# A Nanobody at the Surface of a Bacterial Killer Protein

The target is a plasmid maintenance system killer protein from the Terrabacteria group. The binder is a nanobody, a single antibody domain that reaches its target mainly through three loops, CDR1 to CDR3. Residues are numbered sequentially along each chain.

Target sequence: MRFKDRDIEAFWLDSSRFIPRRVPPELRRSLFRKLQMLDAAEASGSLNDLRVPPSNRLERLSGDRAGCYSIRVNRQWRLCFLWTKHGIEGVELVDYH

Starting nanobody: EVQLVESGGGLVQTGGSLRLSCTASGSLSIFHVMGWYRQVPGTQYELVAGITIGGRASYEDSVKGRFTISRDNAKNTLYLQMNSLKPEDTGMYYCAGRRADETSASWGQGTQVTVSS

This is the structural model for those sequences.
Amino acid sequence: MRFKDRDIEAFWLDSSRFIPRRVPPELRRSLFRKLQMLDAAEASGSLNDLRVPPSNRLERLSGDRAGCYSIRVNRQWRLCFLWTKHGIEGVELVDYH
Amino acid sequence: EVQLVESGGGLVQTGGSLRLSCTASGSLSIFHVMGWYRQVPGTQYELVAGITIGGRASYEDSVKGRFTISRDNAKNTLYLQMNSLKPEDTGMYYCAGRRADETSASWGQGTQVTVSS
């Protein structure tokens, strides 16, 4: 998968060394698990795999992010991404406050 | 424990080229994602380029079009081809790779790249 956010890409490669300052420590494990789910859905070629668990709240976005999807990390933070024929692209951690 | 050893660094003039190599003591196929990091003295590490096990590459904006990451699984070697080098590319370059089920990467000891004006 390809990232829009460089701090999230660095975290994905080594989550123990590269910790995004904007992410509270208690959410780091959950963020990594959600990234693993995106990676697995890309490998399987199945966007609908992201409907499980239901807490992901897989959603097609509209407006300024039309054509993107999101899954929730928690009530505040979402991972937004493009689902393309080449895989997942533009992975971005977004504050939905 | 798979060891990663970088080579190919050196002194080069602005506009020059270098090819960095990162050789693994075992199979590269254990690494789900690999990348090259650099550190300029007095700064934090910067992810320069990444590559997935499927071969999809990513680049830091300042190196796009100049650097190319690649892997040769038969030789257990990751490469970074660096063209059109600039003084701001000077730094210590590290190879890193992470297994699918781990949170921490394995790191090499680094190779120095120095670009003179």

Every structure and binding effect described here is a model's estimate; nothing has been measured.

## The site

The modelled site combines target helices (Arg6, Glu9, Ala10, Trp12, Leu13, Phe32, Gln36, Asp39) with loops (Met1 to Phe3, Asp14 to Phe18, Arg21, His86). It offers charge of both signs beside greasy and aromatic patches.

In the starting design, CDR1 places His32 on the target's Asp39 and Val33 on its Leu13. In CDR2, Arg56 pairs with the target's Glu89 but sits near its like-charged Arg2, while Ser58 hydrogen-bonds to Glu9. In CDR3, Arg98 reaches the backbone of the target's Trp12 and Leu13 and packs on Phe32. Thr103, Ser104 and Ala105 follow the target's loop from Ser16 back to Asp14. Framework residues Tyr37, Tyr45 and Trp107 cover Phe18.

Each step below is compared with the reference, the best design so far.

## Step 1: Val33Ala/Ser104Thr/Ala105Ile

Together, Val33Ala in CDR1 and Ser104Thr/Ala105Ile in CDR3 are computed to be strongly unfavorable, so the starting design remains the reference. There, Val33 packs on the target's Leu13, Ser104 hydrogen-bonds to Ser16, and Ala105 packs on Asp14 while bonding to it through its own backbone. The model finds no reliable placement for the triple variant. One possible reason is the bulk of isoleucine where a small alanine fits.

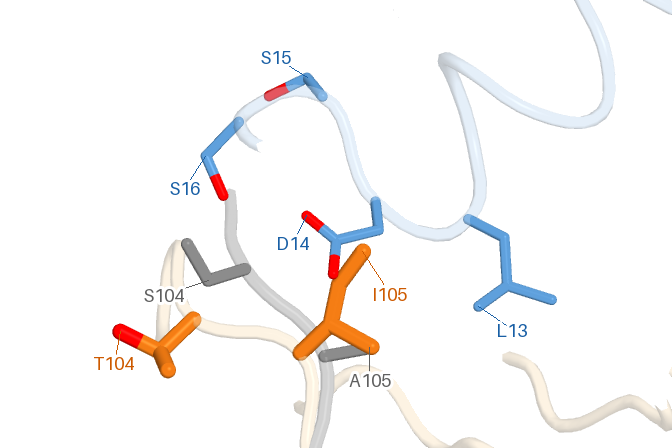
Ala105Ile and Ser104Thr near the target's Leu13, Asp14, Ser15 and Ser16, with old side chains gray, new ones orange and target residues blue; the variant is laid onto the earlier pose. In every panel, a dashed line is a polar contact in that particular model; a bond that most other predictions lack is treated as absent in the text.

## Step 2: Gly35Thr/Tyr59Ile

Gly35Thr in CDR1 with Tyr59Ile in CDR2 is predicted to weaken binding greatly, and the reference stands. Both original residues touch the target only lightly, Gly35 at Leu13 and Tyr59 at Arg6. Such slight contacts do not explain so large a loss, and the variant's own placement is too uncertain to help.

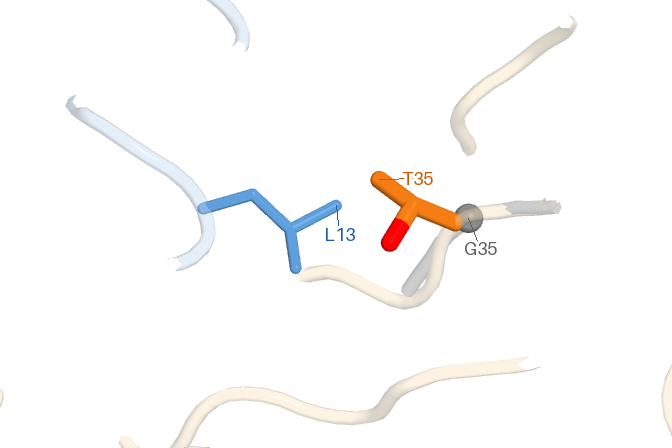
Gly35Thr beside the target's Leu13, with the variant laid onto the earlier pose.

## Step 3: Arg98Tyr/Thr103Leu/Ser104His

This CDR3 triple, Arg98Tyr/Thr103Leu/Ser104His, is computed to be highly unfavorable; the reference is unchanged. Arg98 hydrogen-bonds to the backbone of the target's Trp12 and Leu13 and packs on both, as well as on Phe32. Thr103 pairs backbone to backbone with Ser15, and Ser104 bonds to Ser16. No dependable pose emerges for the variant. Losing arginine's positive, polar side chain may contribute, but three changes are mixed here.

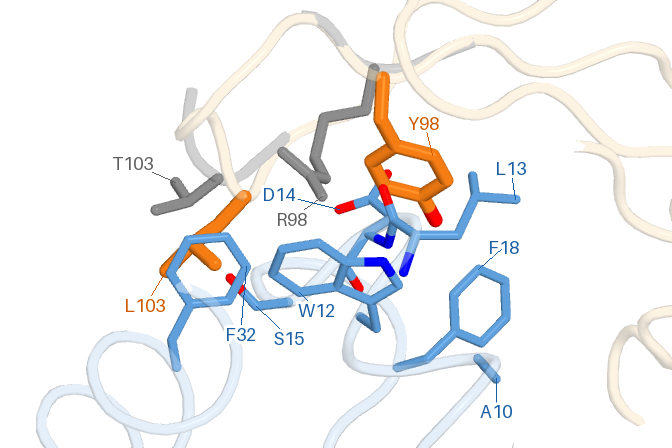
Arg98Tyr and Thr103Leu among target residues including Trp12, Leu13, Ser15 and Phe32, with the variant laid onto the earlier pose.

## Step 4: Ala100Ser/Ala105Ser

Two small CDR3 edits, Ala100Ser and Ala105Ser, are together predicted to weaken binding, and the reference is kept. Position 100 only grazes the target's Gln36 either way. Ser105 retains alanine's packing on Asp14 and its backbone hydrogen bond there, and its side chain adds one to the backbone of Leu13. The contacts therefore do not account for the loss: an extra hydrogen bond is no guarantee of a better design.

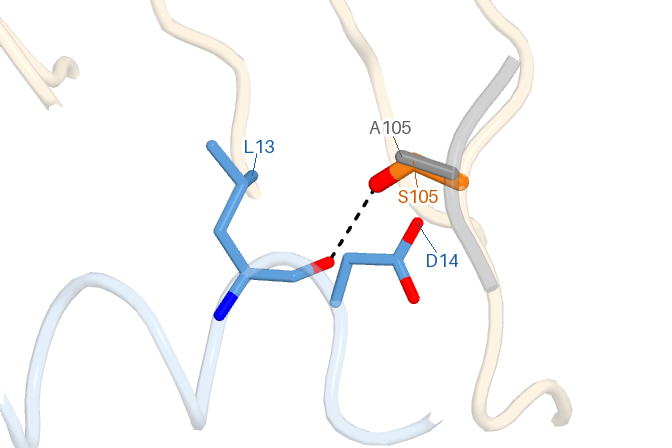
Ala105Ser beside the target's Leu13 and Asp14.

## Step 5: Leu28Met/Ser58Asp

Leu28Met in CDR1 with Ser58Asp in CDR2 is predicted to strengthen binding, and the pair enters the reference. Position 28 has no steady contact before or after. At position 58, serine's hydrogen bond to the target's Glu9 gives way to a salt bridge with Arg2, packing on Arg2 and a side-chain hydrogen bond to the backbone of Phe3. Asp58 also lies near the like-charged Glu9, so the likely gain is its attraction to Arg2 outweighing that repulsion.

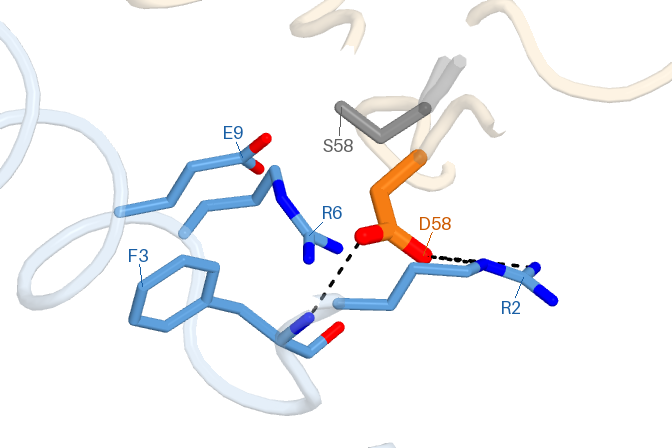
Ser58Asp among the target's Arg2, Phe3, Arg6 and Glu9.

## Step 6: Val33Ile/Asp58Ser

Val33Ile, combined with the reversal Asp58Ser, is computed to be strongly unfavorable, so the reference keeps Val33 and Asp58. Ile33 still packs on the target's Leu13. Ser58 recovers its hydrogen bond to Glu9 but gives up the salt bridge to Arg2 and the bond to the backbone of Phe3. Loss of the charge pairing plausibly contributes, though the isoleucine cannot be cleared of blame.

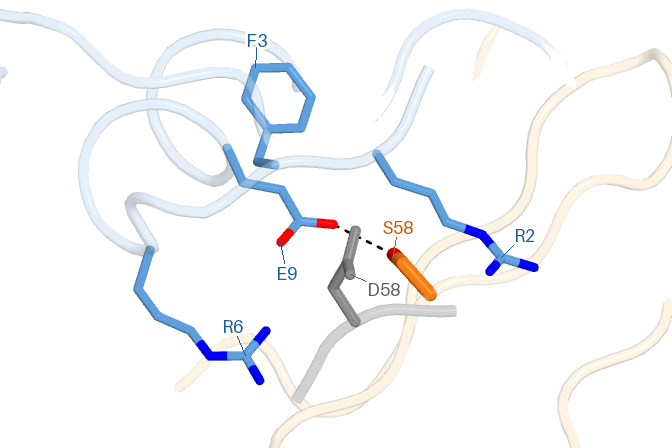
Asp58Ser among the target's Arg2, Phe3, Arg6 and Glu9.

## Step 7: Arg56Asn/Arg98Ser/Ala105Pro

The combination of Arg56Asn in CDR2 with Arg98Ser and Ala105Pro in CDR3 is predicted to weaken binding severely, and the reference holds. Arg56 forms a salt bridge with the target's Glu89 and hydrogen-bonds to the backbone of His86; Arg98 bonds to the backbone of Trp12 and Leu13. Neither shorter replacement carries a charge. Proline also cannot donate the usual backbone hydrogen bond, a possible problem where Ala105 bonds to Asp14 through its backbone. The variant has no trustworthy pose to separate these effects.

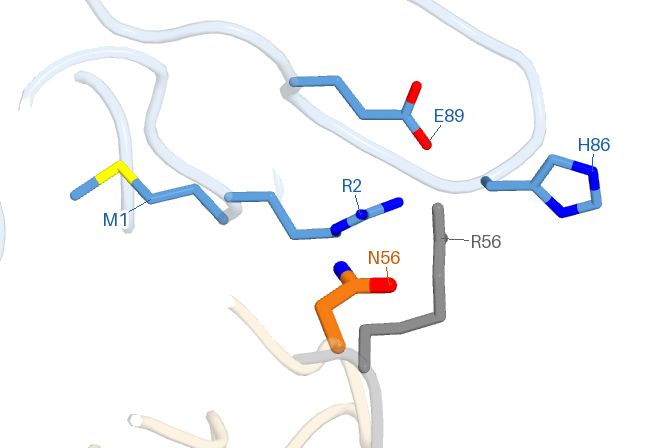
Arg56Asn near the target's Met1, Arg2, His86 and Glu89, with the variant laid onto the earlier pose.

## Step 8: Gly50Ala/Ile53Leu/Arg56Lys

Three CDR2 edits, Gly50Ala/Ile53Leu/Arg56Lys, are together computed to be favorable and join the reference. Ala50 now packs on the target's Glu9, which Gly50 only skimmed, and the unedited Gln44 gains packing on Arg21. Position 53 has no steady contact. Lys56 keeps its packing on Arg2 but loses the links to His86 and Glu89. The added methyl group at position 50 may help, but the source of the gain is not isolated.

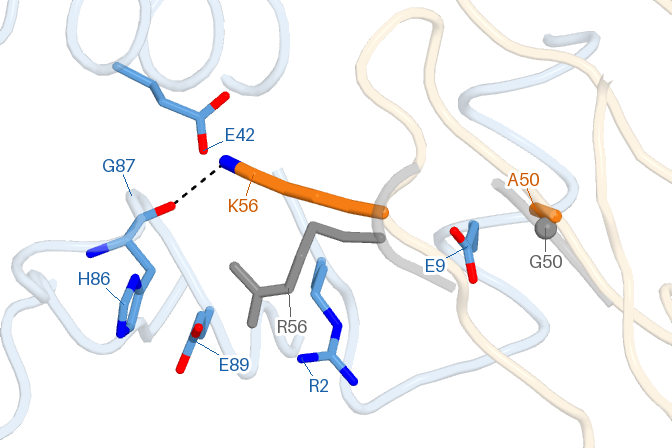
Arg56Lys and Gly50Ala, with target residues including Arg2, Glu9, His86 and Glu89.

## Step 9: Ala57Val/Asp58Glu/Ser104Ile

Ala57Val and Asp58Glu in CDR2, with Ser104Ile in CDR3, are predicted to weaken binding by a large margin; the reference remains. Ala57 makes a backbone hydrogen bond to the target's Arg2, Asp58 forms its salt bridge with the same residue, and Ser104 bonds to Ser16. Isoleucine cannot replace that last side-chain bond. Glu58 keeps the negative charge but is longer, and the variant's pose is too uncertain to show where it goes.

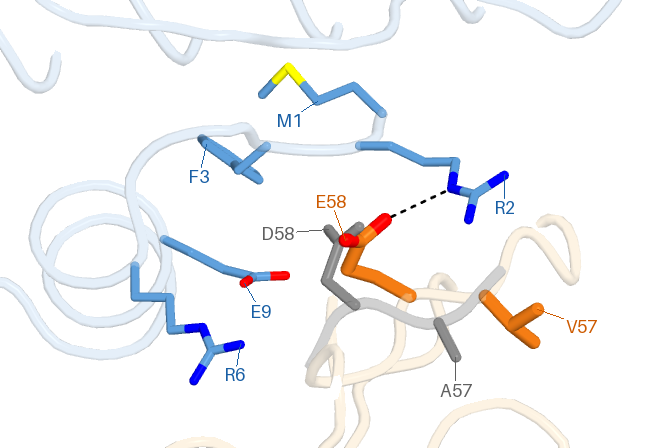
Asp58Glu and Ala57Val near the target's Met1, Arg2, Phe3, Arg6 and Glu9.

## Step 10: Asp58Thr/Glu102Val

Asp58Thr with Glu102Val in CDR3 is computed to be very unfavorable, leaving the reference as it was. Thr58 packs on the target's Arg2 and hydrogen-bonds to Glu9, but without a charge it cannot form the salt bridge. Position 102 merely brushes Phe32 in both versions. Packing also disappears at unedited positions: Tyr37 on Ala10, Gln44 on Arg21 and Ala50 on Glu9.

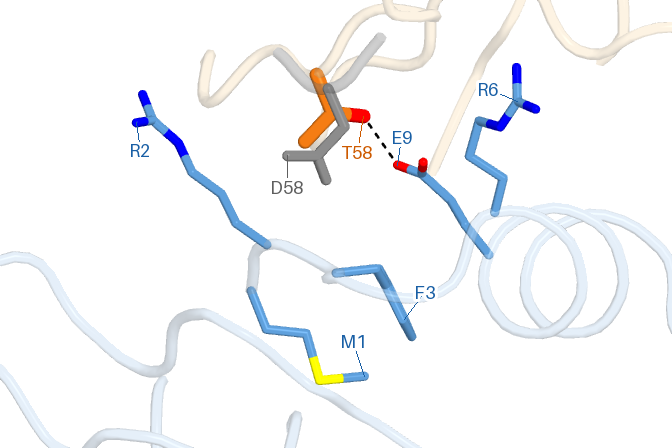
Asp58Thr among the target's Met1, Arg2, Phe3, Arg6 and Glu9.

## Step 11: Thr52Ile/Lys56Arg/Asp58Leu

A CDR2 triple, Thr52Ile/Lys56Arg/Asp58Leu, is predicted to weaken binding greatly, so none of it is carried forward. Thr52 has only marginal contact with the target's Met1, and Lys56 packs on Arg2. Asp58 has most to lose: leucine can offer neither its charge to Arg2 nor a side-chain hydrogen bond to Phe3. The model gives no firm pose for the variant.

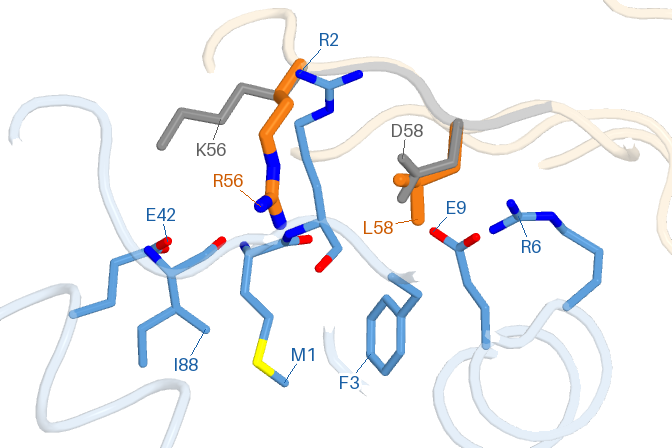
Asp58Leu and Lys56Arg near target residues including Arg2, Phe3 and Glu9, with the variant laid onto the earlier pose.

## Step 12: Lys56Arg/Arg98Tyr/Ser104Lys

Lys56Arg in CDR2 with Arg98Tyr/Ser104Lys in CDR3 is computed to be strongly unfavorable, and the reference persists. The binder shifts to a different pose. Tyr98 leaves Trp12, Leu13 and Phe32 to pack on the target's Asn48 and Arg51, Arg56 meets Val52, and Lys104 finds no steady partner. The original arrangement may depend on Arg98, but the edits are not separated.

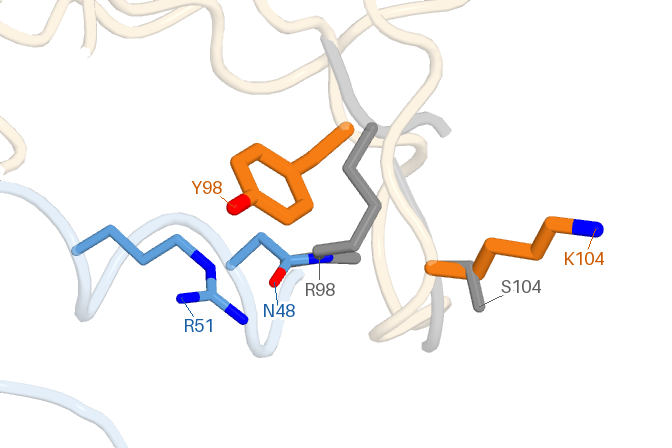
Arg98Tyr and Ser104Lys near the target's Asn48 and Arg51, with the old binder laid onto the new pose.

## Step 13: Asp58Glu/Arg98Tyr

The pair Asp58Glu/Arg98Tyr is predicted to weaken binding substantially; the reference does not move. It changes both the residue paired with the target's Arg2 and the one bonded to the backbone of Trp12 and Leu13. Glutamate preserves charge and tyrosine can still pack, yet no convincing pose results. The effects of the two edits cannot be told apart.

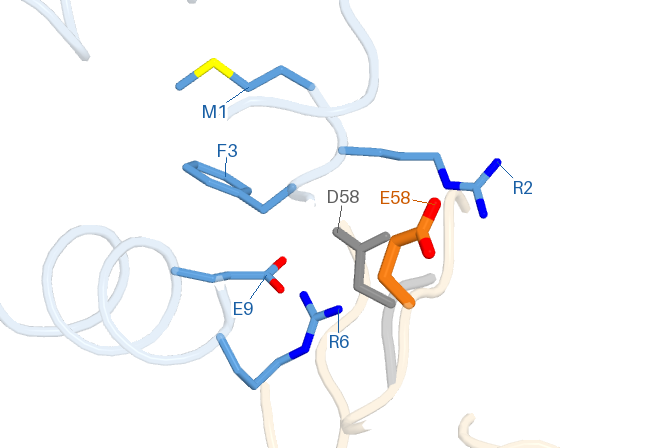
Asp58Glu among the target's Met1, Arg2, Phe3, Arg6 and Glu9, with the variant laid onto the earlier pose.

## Step 14: Gly97Ala/Arg98Tyr

Gly97Ala beside Arg98Tyr in CDR3 is computed to be highly unfavorable, and the reference is retained. Gly97 only skims the target's Leu13, and Ala97 has no steady contact. Tyr98 again appears against Asn48 and Arg51 in a relocated pose, without arginine's bonds to Trp12 and Leu13. Tyrosine's lack of positive charge may matter, although Gly97Ala could also contribute.

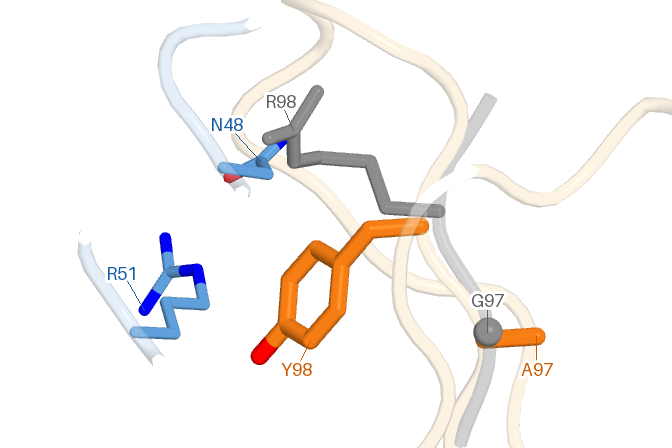
Arg98Tyr and Gly97Ala near the target's Asn48 and Arg51, with the old binder laid onto the new pose.

## Step 15: Asp58Gln/Tyr59Asp

Neighboring CDR2 edits, Asp58Gln and Tyr59Asp, are predicted to weaken binding heavily, so the reference stays put. Gln58 still packs on the target's Arg2 and hydrogen-bonds to the backbone of Phe3, but being neutral it forms no salt bridge. Asp59 loses the backbone hydrogen bond that Tyr59 makes to Arg6. Packing by Tyr37, Gln44 and Ala50 is lost as well.

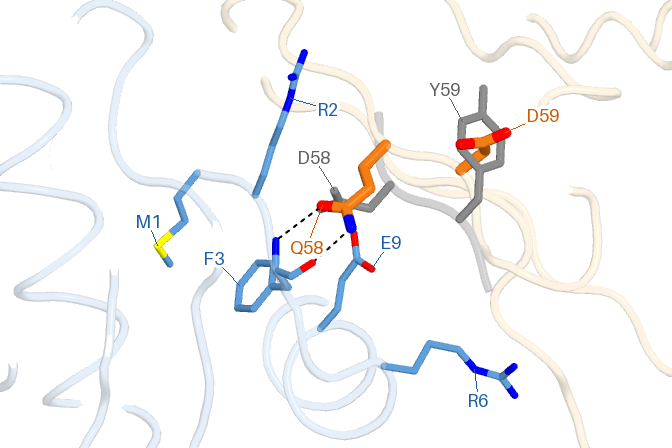
Asp58Gln and Tyr59Asp near the target's Met1, Arg2, Phe3, Arg6 and Glu9.

## Step 16: Gly35Thr/Asp58Asn/Ala96Ser

Gly35Thr in CDR1, Asp58Asn in CDR2 and Ala96Ser in CDR3 are jointly computed to be strongly unfavorable, with no change to the reference. Asn58, close to aspartate in size but uncharged, keeps only packing on the target's Arg2. Thr35 touches Leu13 as lightly as glycine does, while Ser96 loses its slight contact there. Tyr37 gives up its contacts with Ala10 and Leu13; Leu47 gains packing on Leu13. The missing charge at position 58 is one likely factor among several.

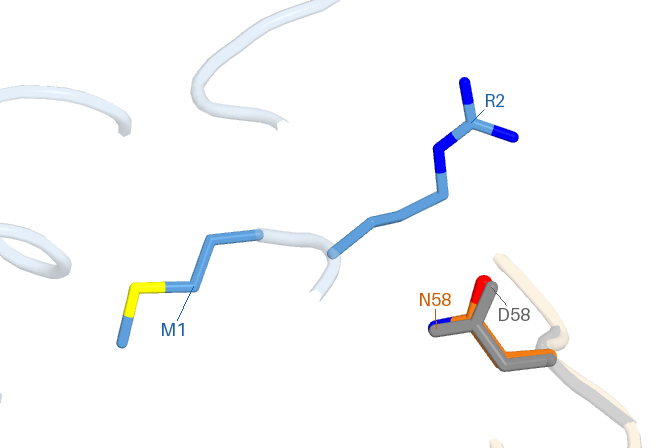
Asp58Asn near the target's Met1 and Arg2, with the old binder laid onto the new pose.

## Step 17: Ala100Lys/Glu102Tyr

Ala100Lys with Glu102Tyr, both in CDR3, is predicted to strengthen binding, and the two edits become part of the reference. Lys100 comes just within reach of the target's oppositely charged Asp39, which may help a little. Tyr102 touches Phe32 as lightly as Glu102 did. Between them, the unedited Asp101 gains a hydrogen bond to Gln36, while Gln44 loses its packing on Arg21. The contacts do not show which edit matters more.

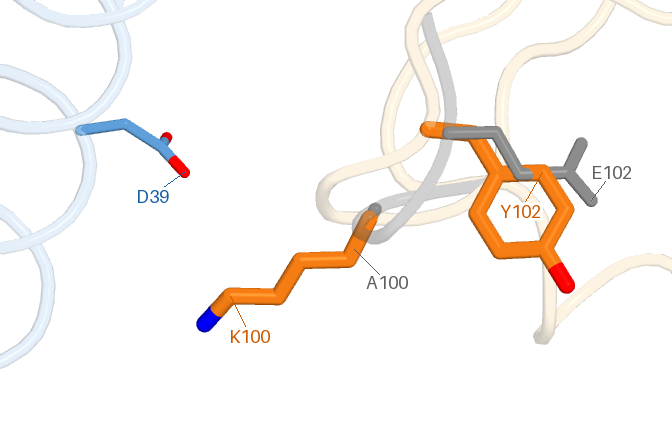
Glu102Tyr and Ala100Lys near the target's Asp39.

## Step 18: Ala96Thr/Thr103Ile

Ala96Thr with Thr103Ile, again in CDR3, is computed to be unfavorable, and the reference is kept. Position 96 has the same faint contact with the target's Leu13. Ile103 preserves the backbone hydrogen bonds to Ser15 and Ser16 and the packing on Phe32, and even adds packing on Ser16. Nothing in these contacts explains the loss.

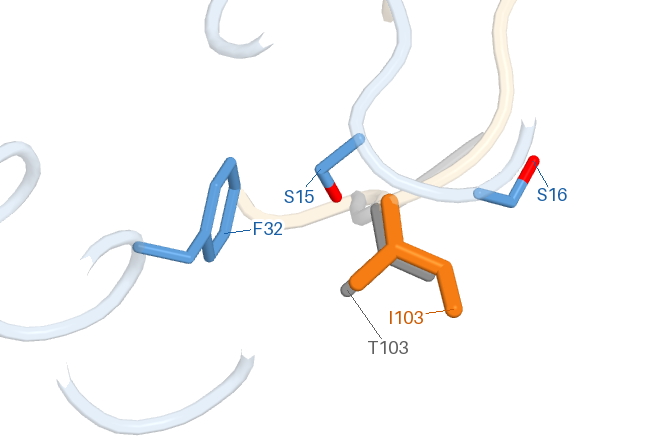
Thr103Ile near the target's Ser15, Ser16 and Phe32.

## The best design

The best design overall is the reference established at step 17. It carries Leu28Met, Gly50Ala, Ile53Leu, Arg56Lys, Ser58Asp, Ala100Lys and Glu102Tyr, and is predicted to bind far better than the starting nanobody. Whether it binds in reality is unknown.

Final nanobody: EVQLVESGGGLVQTGGSLRLSCTASGSMSIFHVMGWYRQVPGTQYELVAAITLGGKADYEDSVKGRFTISRDNAKNTLYLQMNSLKPEDTGMYYCAGRRKDYTSASWGQGTQVTVSS

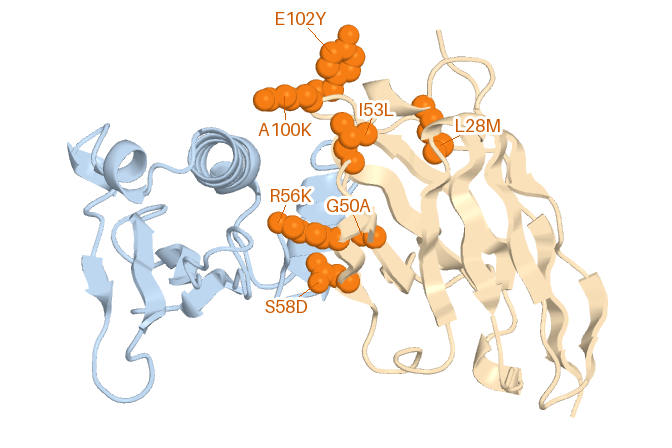
The whole modelled complex, with the target pale blue, the binder pale orange and the side chains that differ from the start shown as orange spheres.

## What this target wants from a binder

The predictions favor a short, negatively charged side chain at position 58, facing the target's Arg2 and Phe3. Aspartate arrives with a gain, while every set replacing it with serine, threonine, asparagine, glutamine, leucine or glutamate is predicted to do much worse. Glutamate's failures suggest that charge alone is not enough, but each replacement came with other edits.

At position 98 they favor keeping arginine, which joins polar bonds to the backbone of Trp12 and Leu13 with packing on Phe32. Every set containing tyrosine or serine there fares much worse, though neither was tested alone.

Along the target's Asp14 to Ser16 loop, the predictions favor leaving Thr103, Ser104 and Ala105 alone. Bulkier residues, proline and even serine at position 105 all appear in losing sets, sometimes with the visible contacts intact.

Elsewhere, small Ala50 and Lys56 near Glu9 and Arg2, and Lys100 near Asp39, belong to winning sets, so their individual value remains open. Val33, Gly35 and Tyr59 are best left unchanged on present evidence. What to avoid, above all, is giving up the charge at position 58 or the arginine at 98, or judging an edit only by the number of contacts it adds.